# A nanobody and its interface with an SCP2 domain

Our starting design is a nanobody of 120 residues, sitting against a patch of strands and loops on an SCP2 domain-containing protein from Eubacteriales.

Here is the target: MGPMEKMIQDVMDKKLKEDFPQIQLPAVMKARVTKATALAEEYEDDELKIEDKDAGRTFEAKLTGKWFEYNLKILTKDGDVDTRFPEVPGVRSKIQIQAGGTAAVALLYGELMPHIIGEVG

And here is the nanobody: QGQLVESGGGLVQPGGSLRLSCADAGSTFIIISMGWYRQAPGKERELVARIFGEVPMGYADFVKGRFTISRDNAKSTLYLQMNSLKPEDTAMYYCAKLVPGGSYRGKLYWGQGTRVTVSA

The predicted pose of the binder on its target:
Amino acid sequence: MGPMEKMIQDVMDKKLKEDFPQIQLPAVMKARVTKATALAEEYEDDELKIEDKDAGRTFEAKLTGKWFEYNLKILTKDGDVDTRFPEVPGVRSKIQIQAGGTAAVALLYGELMPHIIGEVG
Amino acid sequence: QGQLVESGGGLVQPGGSLRLSCADAGSTFIIISMGWYRQAPGKERELVARIFGEVPMGYADFVKGRFTISRDNAKSTLYLQMNSLKPEDTAMYYCAKLVPGGSYRGKLYWGQGTRVTVSA
């Protein structure tokens, strides 16, 4: 990239940050899990078929698992608590994360509650 | 819990501007996030813009840079500055807030809405 192209890109980047700050905000954030609770509520994946090859049989089964509930503190890029955000209680997920762990969190289109999309680190 | 009251709607010509306000009277809970939604006749309610904590965190594609959400935390007021309005922006506009509830899912509150009409 030549000097003129870099200068043009730098001006465009600055203008985007100033005029459209929402474009520069991360779509996915890190969060510290400050509390983790396994819920009694379960999820099911019905329509599993298990093959017993020794007997030549197929059995129907359901895969079940647990919902978890987390309290989250949103983190900065550097891993510190970002005080622009309150602690978010009661975020549900099928993903198991230990208290003290780090979650990747996204705000889905149309929703106000953040969603855990994965564990980080 | 607190009452959300929208204001600032009205009739405006295409290309005009309006500033919507949402006052959050009487709230004693921490607000996790707030947003503006709209509903045109015969359509589903849709997100326009949202703010998570103190940070604007999303605009619908149809906004295309024309609207700006902001929040005055000291006055518990949410704003939507709407510029370059188009006839398709005609709708009832609703304020919403998410607070911690008695349950782990939080509690969502809605205002009664303010009407925006954009016509020649």

Every structure and outcome we discuss is computed, and none is measured at the bench. Residues are numbered sequentially along each chain, without an antibody numbering scheme.

The nanobody's CDR2 lays F52, V55 and M57 over a largely hydrophobic surface that includes target M29, F85 and L107. Binder S33, Y37 and R50 hydrogen-bond to the backbone of the target loop running from L107 to L112. In CDR1, I30 and I32 rest on target P86 and V88, while CDR3 reaches target P89, R92, L112 and M113.

We compare each design with the best one so far, which we call the baseline.

## The hydrophobic surface around target V88, and nearby R92

With the starting design as the baseline, F52M keeps predicted affinity about where it is. The binder's phenylalanine touches target M29, I74, F85, V88 and L107, whereas methionine keeps only F85 and L107. Binder I30 also leaves target P86, and binder E54 loses its backbone hydrogen bond with target R84. The contacts don't explain why this costs so little. We keep F52.

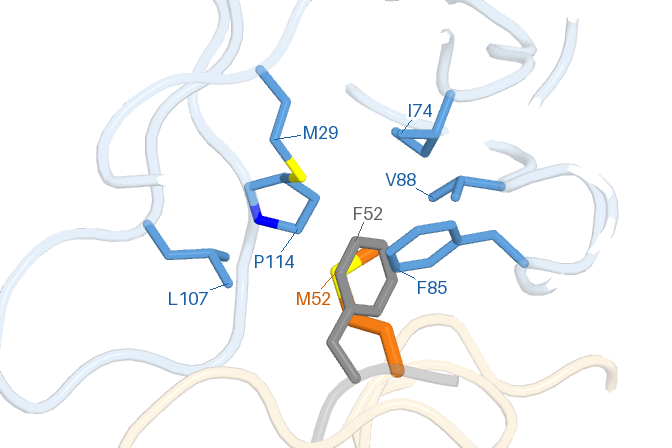
F52M among target M29, I74, F85, V88 and L107, with the old side chain gray, the new one orange and target residues blue. Throughout, dashed lines are the polar contacts of just the one model drawn; the discussion ignores those that don't recur across predictions.

Relative to the baseline, I32Y makes the predicted interaction weaker. Isoleucine rests against target V88, and with tyrosine there the nanobody can no longer be placed reliably. A large ring may fit poorly where a compact, branched side chain sits.

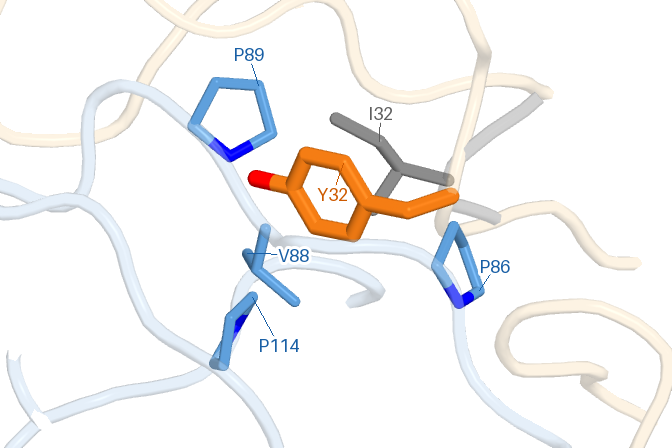
I32Y beside target P86, V88, P89 and P114.

Next is I32M+Y104R, and predicted binding worsens sharply. In the baseline, binder I32 meets target V88 and binder Y104 lies against target R92. The new complex is too uncertain to read, and this design alone cannot tell us which mutation is responsible.

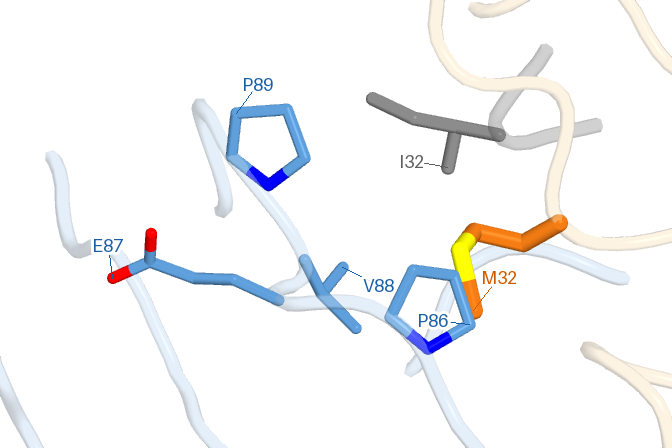
I32M beside target P86, E87, V88 and P89.

Y104R alone leaves predicted affinity at baseline. Arginine lies against target R92 as tyrosine does, despite bringing like charges together, and binder F52 gains a contact with target P114. So the previous loss probably comes from I32M, or from the combination. We carry neither forward.

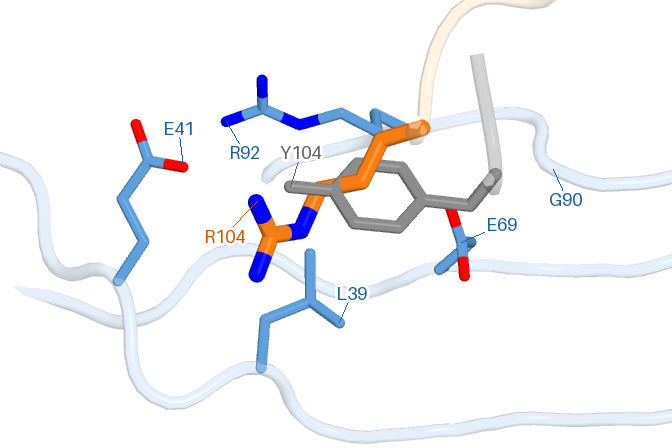
Y104R with target E41, E69, G90 and R92.

## The base of CDR3 and the CDR1 isoleucines

Compared with the starting design, K97H weakens the modelled interaction. The binder's lysine only grazes target L112, yet with histidine no dependable complex emerges. So faint a contact does not explain the loss; perhaps K97 helps to shape CDR3.

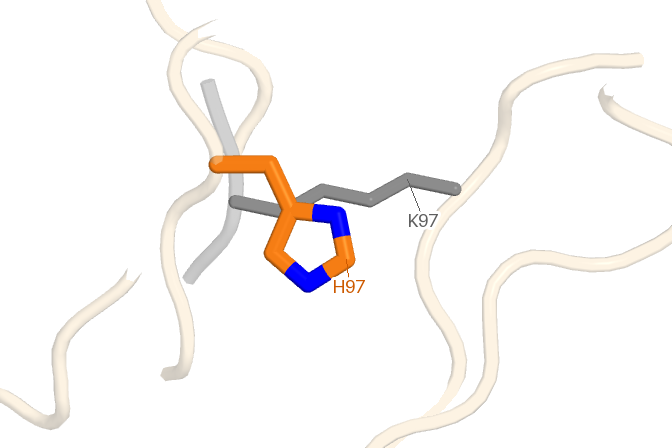
K97H, with no target residue near enough to be drawn.

For I30Y+I32W, computed binding worsens. The isoleucines cover target P86 and V88, and where the rings would sit is uncertain. We cannot separate these mutations, but tyrosine, methionine and tryptophan at binder position 32 all appear in poorer designs, which suggests that isoleucine's shape matters.

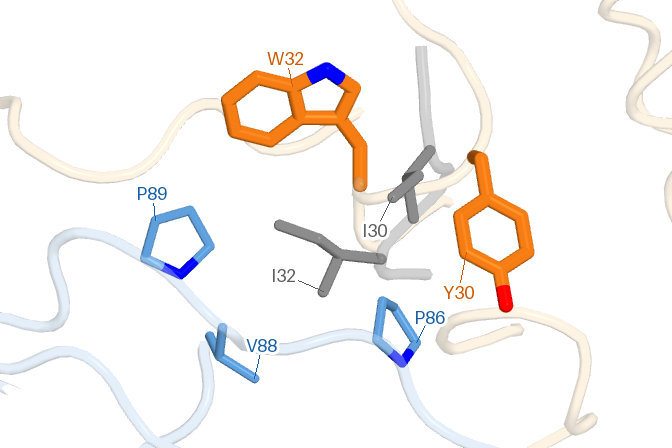
I30Y+I32W beside target P86, V88 and P89.

## Around target L112, M113 and L107

With the start still our baseline, G106P raises predicted affinity. The CDR3 glycine hardly reaches target M113, while proline sits against both M113 and G90. Binder Y37 also gains contact with target L112. Proline adds nonpolar surface and restricts the backbone, so it may both fill a gap and steady the loop. This design becomes the baseline.

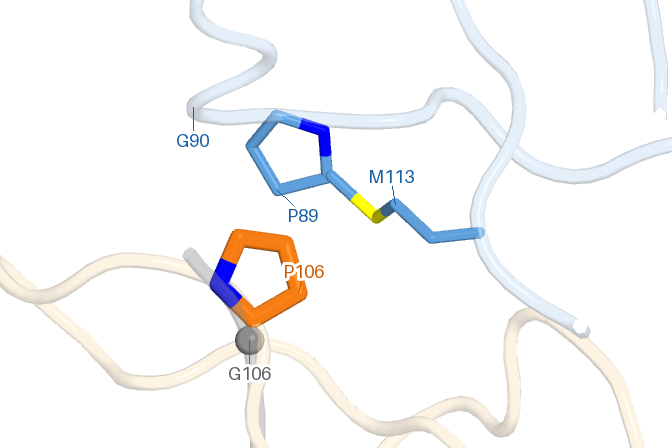
G106P with target P89, G90 and M113.

Against that baseline, S33Y+G35F makes the predicted interaction far weaker. Binder S33 hydrogen-bonds to the backbone of target L112, which binder G35 just brushes. With both rings present, the nanobody has no trustworthy placement. They plausibly crowd a loop that small residues allow to come close.

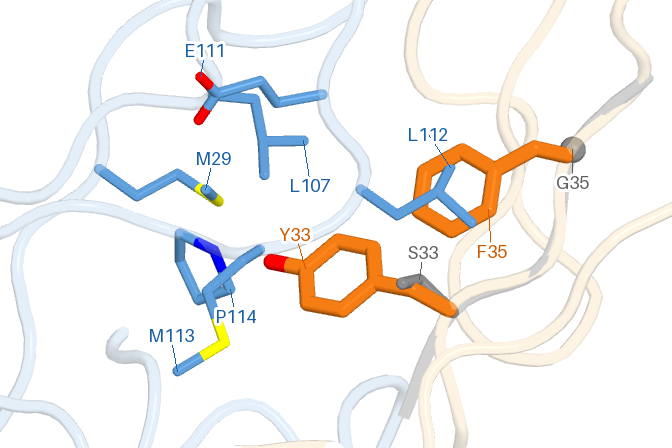
S33Y+G35F laid onto the earlier design's pose, with target L107, E111, L112, M113 and P114.

Then comes M57F, and expected binding falls steeply. In the baseline, this CDR2 methionine nestles against target P26, M29 and L107; with phenylalanine, the arrangement is unresolved. Both side chains are hydrophobic, so the likely difference is that a flexible chain can follow a surface that a rigid ring cannot. M57 stays.

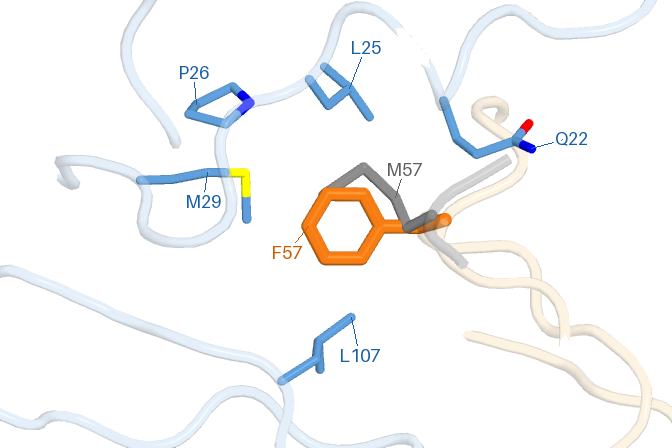
M57F with target L25, P26, M29 and L107.

## Along the target from R84 to G90

On the G106P baseline, P100D raises predicted affinity. Aspartate touches target P89 just as proline does, and the contacts change elsewhere. Binder I32, S33 and Y104 gain packing against target P89, L112 and N71, respectively. Meanwhile binder R50 loses its hydrogen bond to the target L107 backbone, and binder R105 stops leaning on target R92. Removing this proline may let CDR3 settle differently. We carry P100D forward.

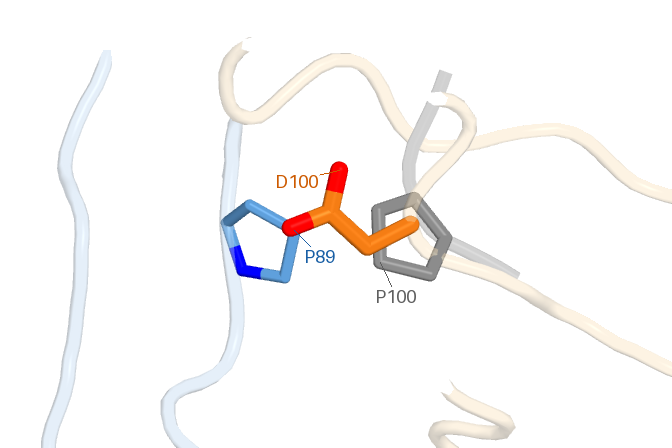
P100D beside target P89.

Adding E54K+Y104G makes the predicted interaction stronger. Lysine, like glutamate, lies against target R84 and shares a backbone hydrogen bond with it, so these contacts offer no explanation based on charge. At binder position 104, tyrosine's contacts with target N71 and P89 give way to a hydrogen bond between the backbones of glycine and target G90. Binder I32 also loses target P89. Glycine may let the main chain approach the strand, though we cannot credit either mutation alone. Both join the baseline.

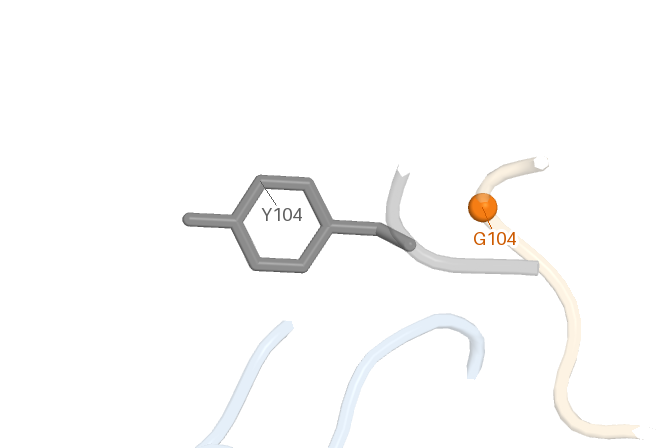
Y104G, with the old binder laid onto the new pose and no target residue near enough to be drawn.

Now take I30N+D100F: predicted binding worsens greatly. Binder I30 rests on target P86, but asparagine finds no lasting contact. Phenylalanine at 100 still meets target P89, and binder A60 loses its contact with target Y109. The cost could come from the lost hydrophobic contact, the added bulk in CDR3, or both.

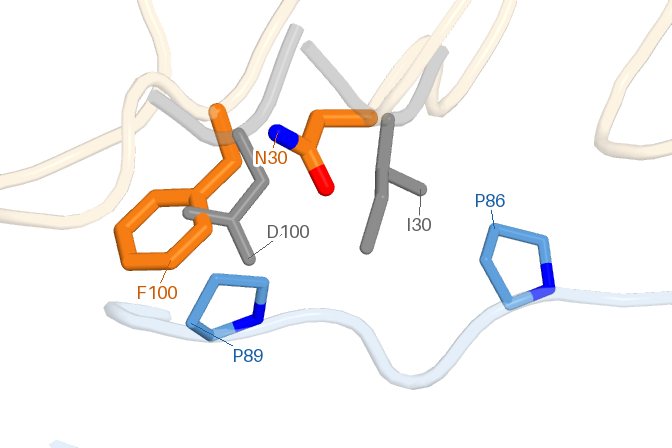
I30N+D100F with target P86 and P89.

## The target loop from L107 to P114 and its neighbors

On the same baseline, S33Y+K54E lowers predicted affinity by a wide margin. Before the mutations, binder S33 and K54 hydrogen-bond to the backbones of target L112 and R84; afterward, there is no reliable complex to inspect. Earlier baselines accommodate E54, and both designs containing S33Y fare very badly. Suspicion therefore falls on tyrosine, although we never see it alone.

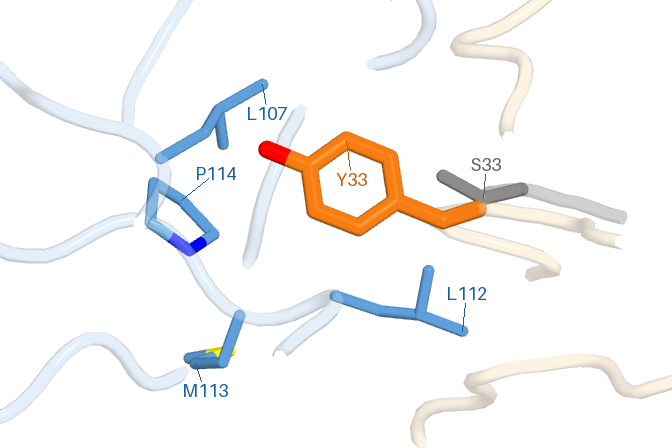
S33Y with target L107, L112, M113 and P114.

Relative to the baseline, F52T+L108I makes the modelled interaction much weaker, and leaves the nanobody's position in doubt. Binder F52 spans target M29, I74, F85, V88, L107 and P114, while binder L108 only skims target L112. Threonine may be too short and polar for a site that tolerates methionine, but L108I could contribute too.

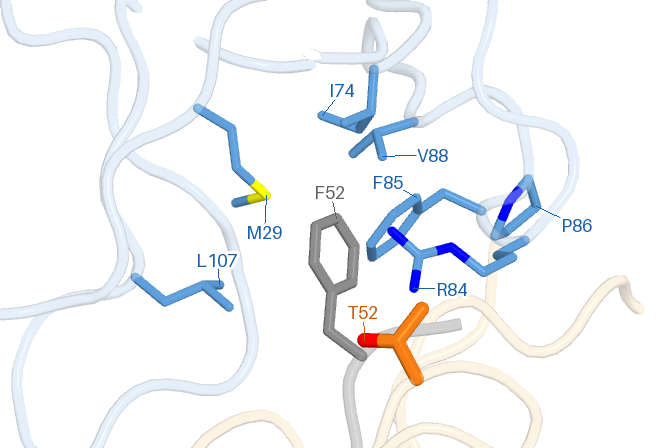
F52T laid onto the earlier design's pose, with target M29, I74, F85, V88 and L107.

With L98Y, predicted binding worsens. Tyrosine keeps leucine's contacts with target L112 and M113. Binder I32 gains target P89 and M113, while binder A60 loses target Y109. These changes don't clearly explain the result, though the larger ring may shift how the nanobody sits. We keep L98.

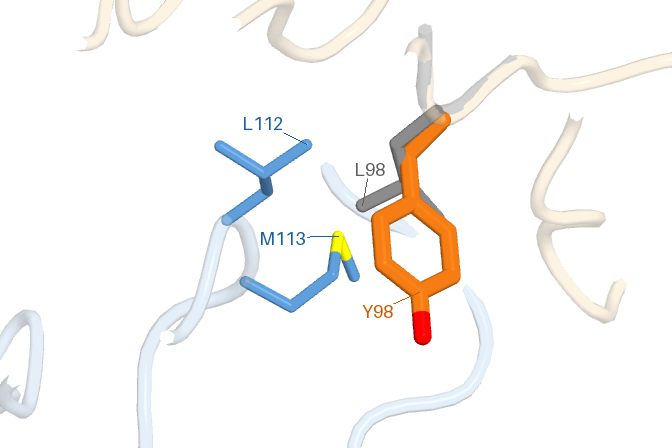
L98Y against target L112 and M113.

## What this target wants from a binder

The best design overall is E54K+P100D+Y104G+G106P. It is predicted to bind far better than the start, with a confidently modelled interface.

Its sequence is: QGQLVESGGGLVQPGGSLRLSCADAGSTFIIISMGWYRQAPGKERELVARIFGKVPMGYADFVKGRFTISRDNAKSTLYLQMNSLKPEDTAMYYCAKLVDGGSGRPKLYWGQGTRVTVSA

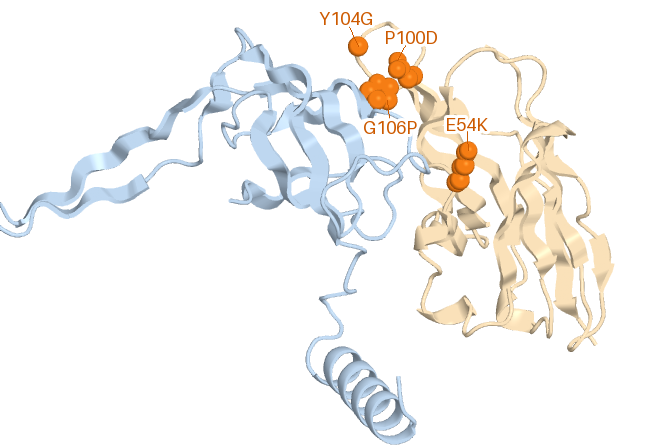
The whole final complex, with the target pale blue, the binder pale orange and the side chains that differ from the start as orange spheres.

The predictions favor hydrophobic side chains of a suitable shape over target M29, F85, V88 and L107. On the binder, that means phenylalanine at 52, with methionine tolerated, a flexible methionine at 57, and isoleucine at 32. Isoleucine at 30 covers target P86, though it is never changed alone.

Along the target loop around L112, the favored design hydrogen-bonds to the backbone through binder S33, Y37 and R50. It keeps positions 33 and 35 small, with lysine at 97 and leucine at 98. Near target P89, G90 and M113, the predictions favor proline at binder position 106, aspartate over proline at 100, and glycine at 104 when paired with lysine at 54.

What they mostly disfavor is added aromatic bulk. New rings at binder positions 32, 57 and 98 each lower predicted affinity, as do paired mutations that put rings at 30, 33, 35 or 100. The designs that fare best keep the existing hydrophobic fit and adjust how CDR3 meets the target.